Engineer: The target is a helix-turn-helix domain-containing protein from Phyllobacteriaceae: MTATDPLLKAREVADMLRISIPSLYRRIDDGTIPPPIKLGHLSRWSRADVMAALASAKGREAAHGRSR

The starting antibody Fv, numbered sequentially along each chain, is: VH: EVKLVESGGGLVQPGGSLKLSCATSGFTVSSFNMYWVRQNSEKRLEWVAFIRGKDGKIFYADIVKGRFTISRDNAKNTLYLQMSRLKSEDTAMYYCTRYDLKYDPSSNSYYIDNDWGQGTLVTVSA VL: DIQMTQTTSSLSASLGDRVTISCRASQDVDEILNWYQQKPDGTVKLLIFYAEYLNSGVPSRFSGSGSGTDYSLTISNLEQEDIATYFCQQMEDKPYTFGGGTKLEIL

Analyst: All the structures and outcomes here are computed rather than measured, with each effect resting on how a structure prediction model scores the interface.

Engineer: The first mutant is heavy-chain Y103->F + Y110->F with light-chain D30->I + Y53->S. What happens?

Analyst: These loop residues have no assignable contacts, because the starting antibody cannot be placed reliably on the target. Predicted binding is weaker. The mutant's placement is uncertain too, so no contact explains the loss.

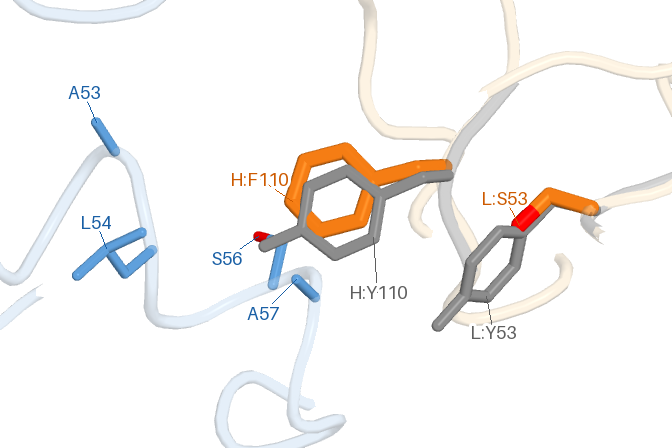
Heavy-chain Y110->F and light-chain Y53->S are shown with the old binder overlaid on the new pose, old side chains in gray, new ones in orange, and target A53, L54, S56 and A57 in blue. Here and below, any dashes link polar atoms that lie close in one sampled model; some don't hold up in repeat predictions, and the text doesn't count them.

Engineer: What about heavy-chain Y103->W with light-chain D28->S?

Analyst: Neither the CDR-H3 tyrosine nor the CDR-L1 aspartate has a known partner. The pair is inferior by the score. It enlarges a ring and removes a charge, but yields no dependable pose.

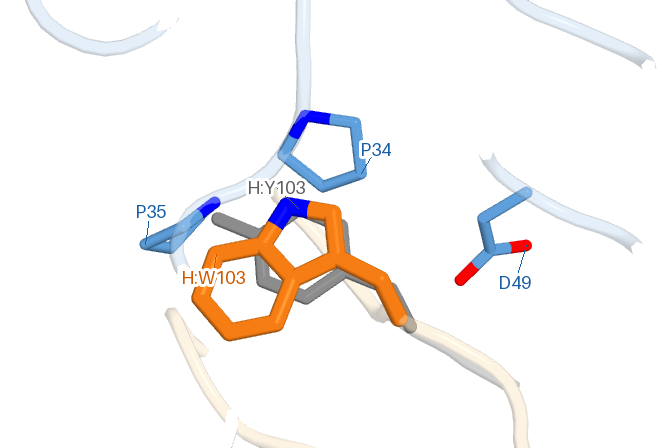
Heavy-chain Y103->W appears with target P34, P35 and D49, the old binder overlaid on the new pose.

Engineer: And light-chain E92->D alone?

Analyst: E92 lies in CDR-L3, its contacts undetermined. Predicted affinity is lower. Aspartate keeps the charge on a shorter side chain, but with docking still unresolved, the cause is unclear.

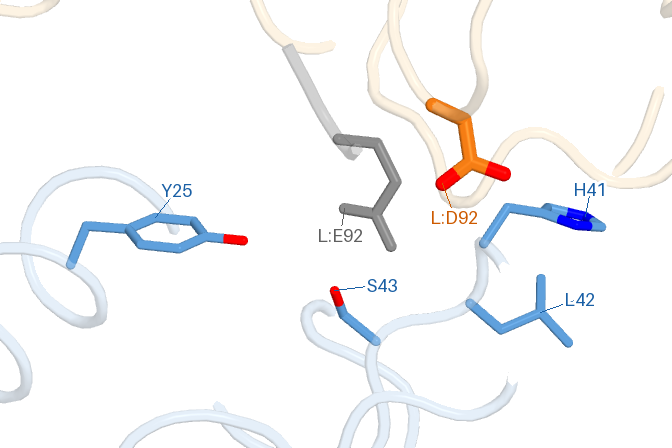
Light-chain E92->D is drawn with target Y25, H41, L42 and S43.

Engineer: How does light-chain F49->Y + Y50->L fare?

Analyst: These aromatics sit where the framework meets CDR-L2, with no established partners. The mutant has weaker predicted binding and no settled position on the target, so I can't single out either substitution.

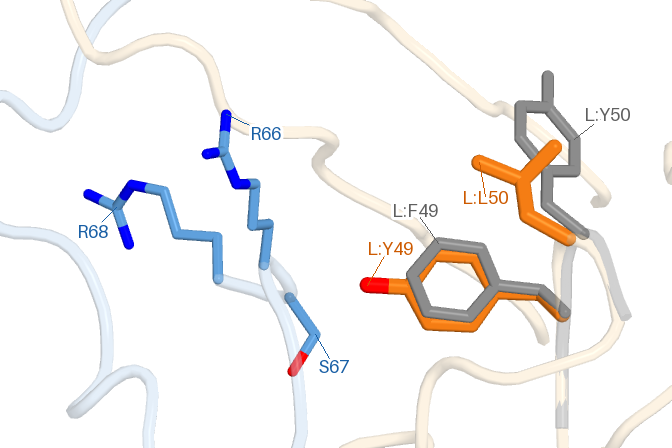
Light-chain F49->Y + Y50->L is shown with target R66, S67 and R68, the old binder superimposed on the new pose.

Engineer: Next is light-chain Q27->L + E31->G.

Analyst: Both are in CDR-L1, again without defined contacts. Predicted affinity is essentially unchanged, so the parent stays. This mutant does have a readable pose, with L27 resting against target H41 and G31 making no consistent contact. A packing gain might offset the lost acid, but that is only a guess.

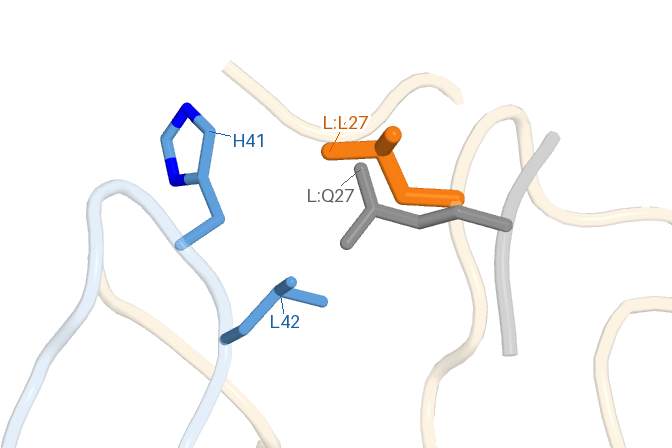
Light-chain Q27->L is shown beside target H41 and L42.

Engineer: Take heavy-chain K54->R + L101->Y + Y103->P with light-chain Q27->R.

Analyst: These span CDR-H2, CDR-H3 and CDR-L1, and the parent offers no trustworthy contacts for them. By the score, the mutant is inferior, and its pose is uncertain. Proline restricts a loop's backbone, though any of these substitutions could be responsible.

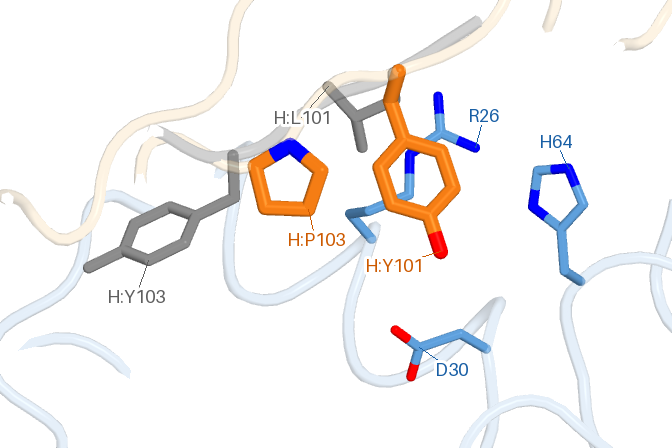
Heavy-chain L101->Y + Y103->P appears with target R26, D30 and H64, the old binder overlaid on the new pose.

Engineer: What about heavy-chain S31->D + K102->R with light-chain M91->K + Y96->Q?

Analyst: What these CDR-H1, CDR-H3 and CDR-L3 residues touch is unknown. Predicted binding comes out weaker. The mutant also fails to dock convincingly, leaving no structural explanation.

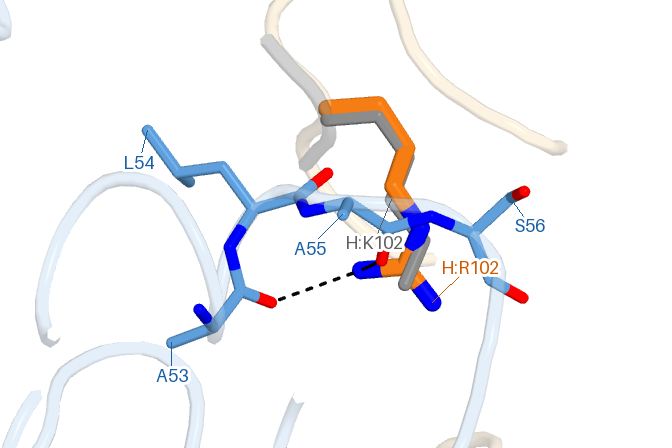
Heavy-chain K102->R is drawn with target A53 through S56, the old binder superimposed on the new pose.

Engineer: Does light-chain D30->E make a difference?

Analyst: D30, in CDR-L1, has no identified partner. Lengthening it lowers predicted affinity. Since the charge is preserved, reach or loop shape may matter, but there is no reliable pose to check.

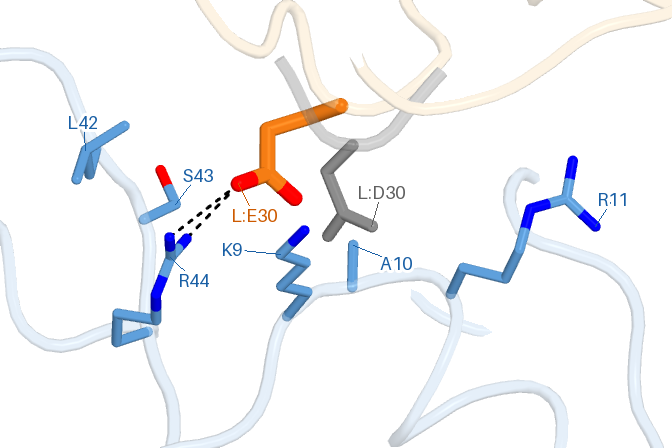
Light-chain D30->E is shown with target K9, A10, R11 and R44.

Engineer: And heavy-chain L101->I with light-chain D30->L?

Analyst: Both original residues lack assignable contacts. This mutant is inferior by the score, with its placement unresolved. Isoleucine, glutamate and leucine at light-chain 30 have now all appeared in poorer mutants, hinting that aspartate suits the position, although only glutamate is tested alone.

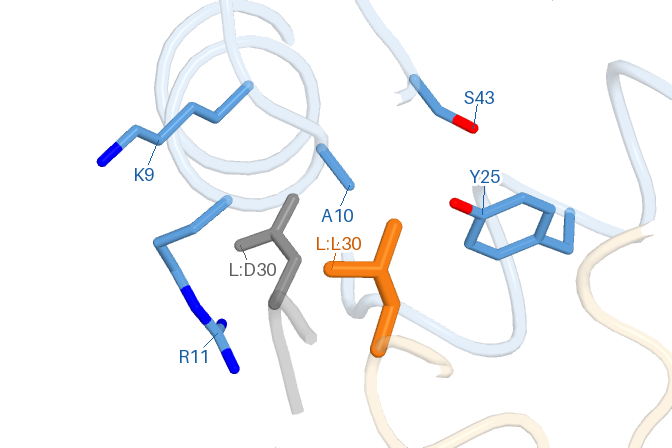
Light-chain D30->L appears with target K9, A10, R11, Y25 and S43.

Engineer: Now heavy-chain Y103->F with light-chain I32->W + Y53->P + E92->I.

Analyst: The parent's uncertain pose tells us nothing about their partners. Predicted binding is weaker. Added bulk, a proline and a lost charge arrive together, and no credible pose emerges to separate their effects.

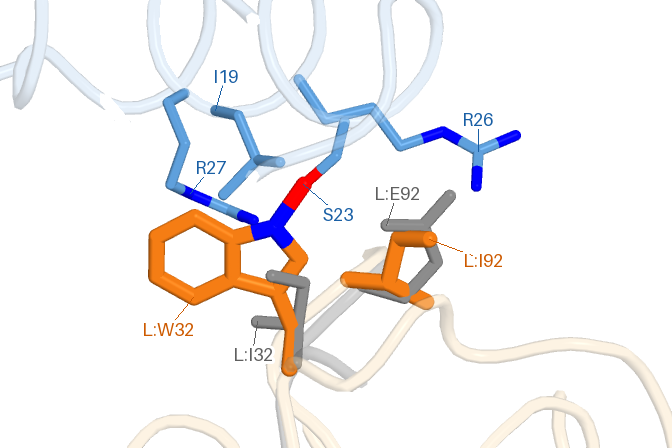
Light-chain I32->W + E92->I is shown with target I19, S23, R26 and R27, the old binder overlaid on the new pose.

Engineer: What does light-chain K94->E do?

Analyst: K94 is in CDR-L3, with no known contact. The charge reversal gives lower predicted affinity. Docking remains ambiguous, so the reason is unknown, but extra negative charge is not enough in itself.

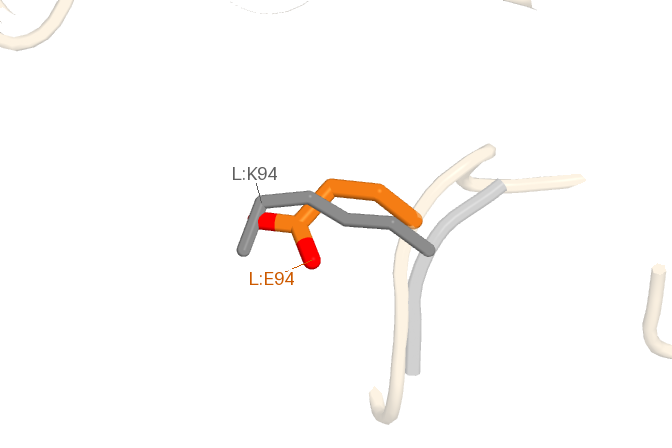
Light-chain K94->E is shown with no target residue close enough to draw.

Engineer: What does heavy-chain Y110->D do?

Analyst: Y110 is in CDR-H3, likewise without a known contact. Predicted binding is stronger, and this mutant becomes the parent. A defined pose appears, in which D110 packs against target P22 and forms a salt bridge with R26 on the same helix. The carboxylate probably anchors the loop through a charge pairing that tyrosine cannot offer. As this is a lone substitution, the gain belongs to it.

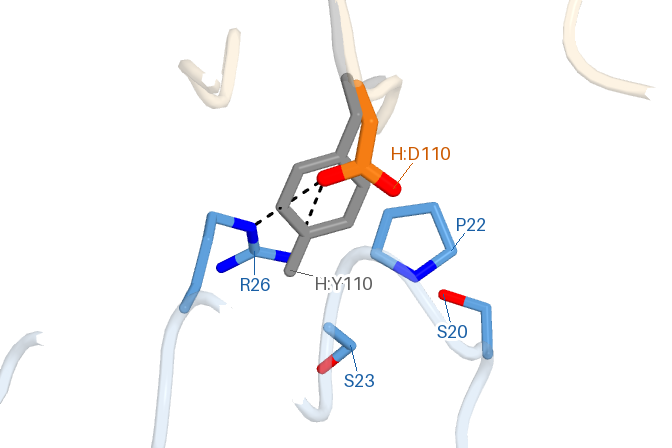
Heavy-chain Y110->D is drawn with target S20, P22, S23 and R26.

Engineer: On that parent, how about light-chain Q27->S + E92->A?

Analyst: Q27 packs against target H41. E92 hydrogen-bonds through its backbone to target K38, and also bonds to S43 and its backbone. The mutant is superior by the score, so both substitutions carry forward. Yet S27 and A92 only graze H41, and light-chain D30 loses its packing on target K9 and its hydrogen bond to the A10 backbone. These contacts don't explain the gain.

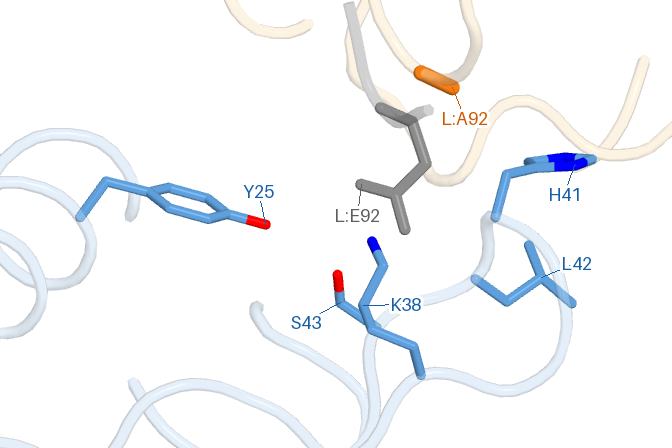
Light-chain E92->A appears with target Y25, K38, H41, L42 and S43.

Engineer: Then light-chain D28->W + I32->P?

Analyst: D28 makes a backbone hydrogen bond to target H41 and packs against L42, while I32 just brushes Y25. Predicted affinity is far lower. W28 keeps the L42 contact without the hydrogen bond, P32 has no stable contact, and heavy-chain K54 loses its salt bridge to target D29. That distant loss suggests the whole antibody shifts, perhaps because the bulky ring or the proline distorts CDR-L1.

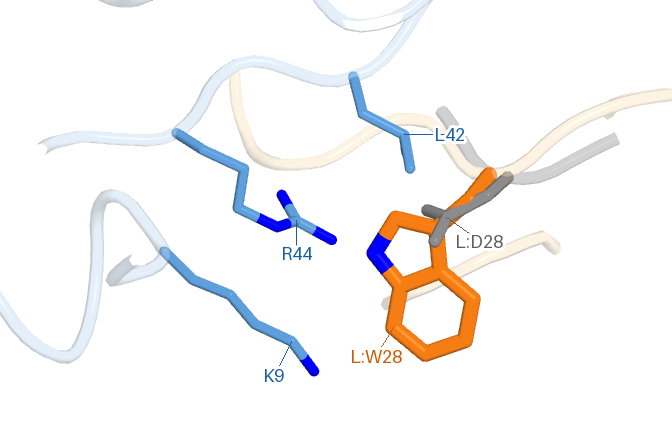
Light-chain D28->W is shown with target K9, L42 and R44.

Engineer: And heavy-chain Y103->D with light-chain E31->Y?

Analyst: Y103 lies against target R26, and E31 forms a salt bridge with K9. Predicted binding is much weaker. D103 still packs on R26 and adds a salt bridge to it, while Y31 trades its charge pairing for packing on target R11 and I21. R26 already has heavy-chain D110 as a partner, so another acid may be worth less than the ring. Losing E31 could also be costly in this pose, and the effects can't be separated.

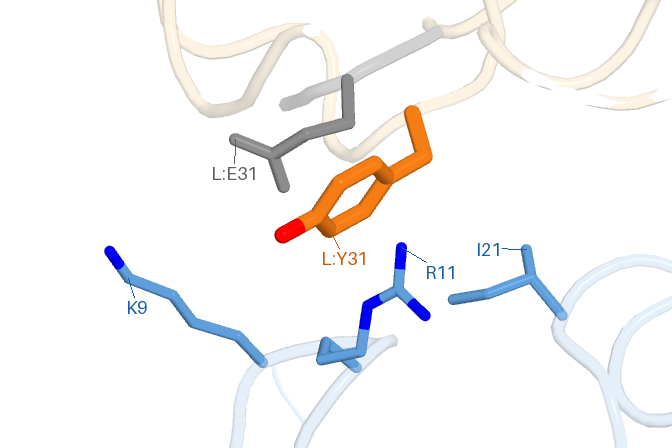
Light-chain E31->Y is drawn with target K9, R11 and I21.

Engineer: What about heavy-chain D55->N with light-chain D28->E + Y50->V + A92->D?

Analyst: D55, in CDR-H2, has no persistent contact. D28 has its backbone bond to target H41 and its packing on L42, Y50 covers I21, P22 and Y25, and A92 only skims H41. Predicted affinity is higher, making this the new parent.

N55 remains uninvolved. E28 forms salt bridges with target K9 and R44, plausibly thanks to its longer reach, and V50 keeps the hydrophobic contact with I21 and P22. D92 restores the backbone bond to target K38 and a hydrogen bond to S43, and light-chain S27 now packs against H41. No substitution can take sole credit. Aspartate at light-chain 92 scores worse in the starting antibody, so its value may depend on the surrounding design.

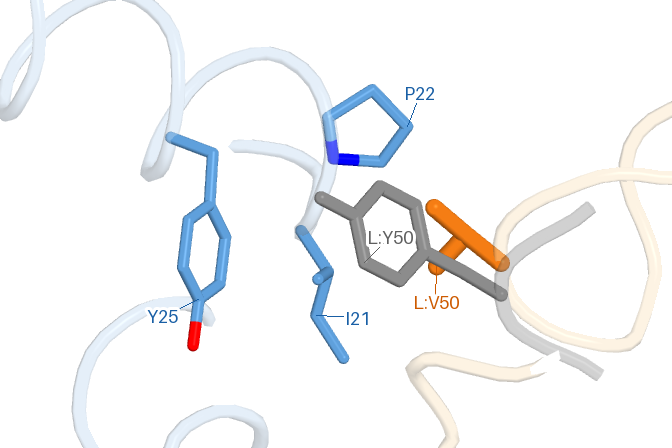
Light-chain Y50->V is shown with target I21, P22 and Y25.

Engineer: Which design is best overall?

Analyst: That last mutant, which carries heavy-chain D55->N + Y110->D and light-chain Q27->S + D28->E + Y50->V + E92->D. Its predicted binding is far stronger than the starting antibody's, though the modelled interface is only moderately certain.

Its sequence is: VH: EVKLVESGGGLVQPGGSLKLSCATSGFTVSSFNMYWVRQNSEKRLEWVAFIRGKNGKIFYADIVKGRFTISRDNAKNTLYLQMSRLKSEDTAMYYCTRYDLKYDPSSNSDYIDNDWGQGTLVTVSA VL: DIQMTQTTSSLSASLGDRVTISCRASSEVDEILNWYQQKPDGTVKLLIFVAEYLNSGVPSRFSGSGSGTDYSLTISNLEQEDIATYFCQQMDDKPYTFGGGTKLEIL

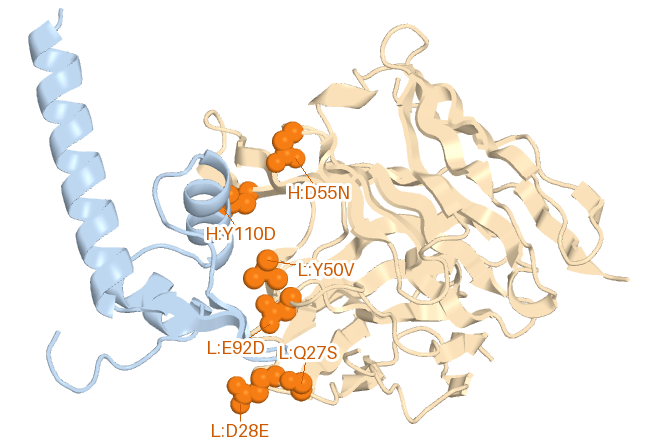
The whole final complex is shown with the target in pale blue, the binder in pale orange and side chains that differ from the start as orange spheres.

Engineer: So what does this target want from a binder?

Analyst: The predictions favor acids placed against its basic residues. The best-supported is heavy-chain D110, paired with target R26. Among light-chain residues, E28 meets target K9 and R44, D30 meets R44, and E31 and E52 meet R11. Light-chain D93 pairs with target K38, while D92 hydrogen-bonds to K38 and S43. The acidic target D29 takes a base, heavy-chain K54.

The helix bearing target I21, P22, Y25 and R26 suits hydrophobic and aromatic packing, supplied by heavy-chain L101 and Y103 and light-chain I32, F49, V50 and Y53. Target H41 nestles against light-chain I2, S27 and D93.

The predictions discourage replacing light-chain D30 or K94. With less certainty, because these substitutions come in groups, they also argue against replacing heavy-chain Y103, introducing loop prolines, and swapping the CDR-L1 acids for bulky or hydrophobic side chains.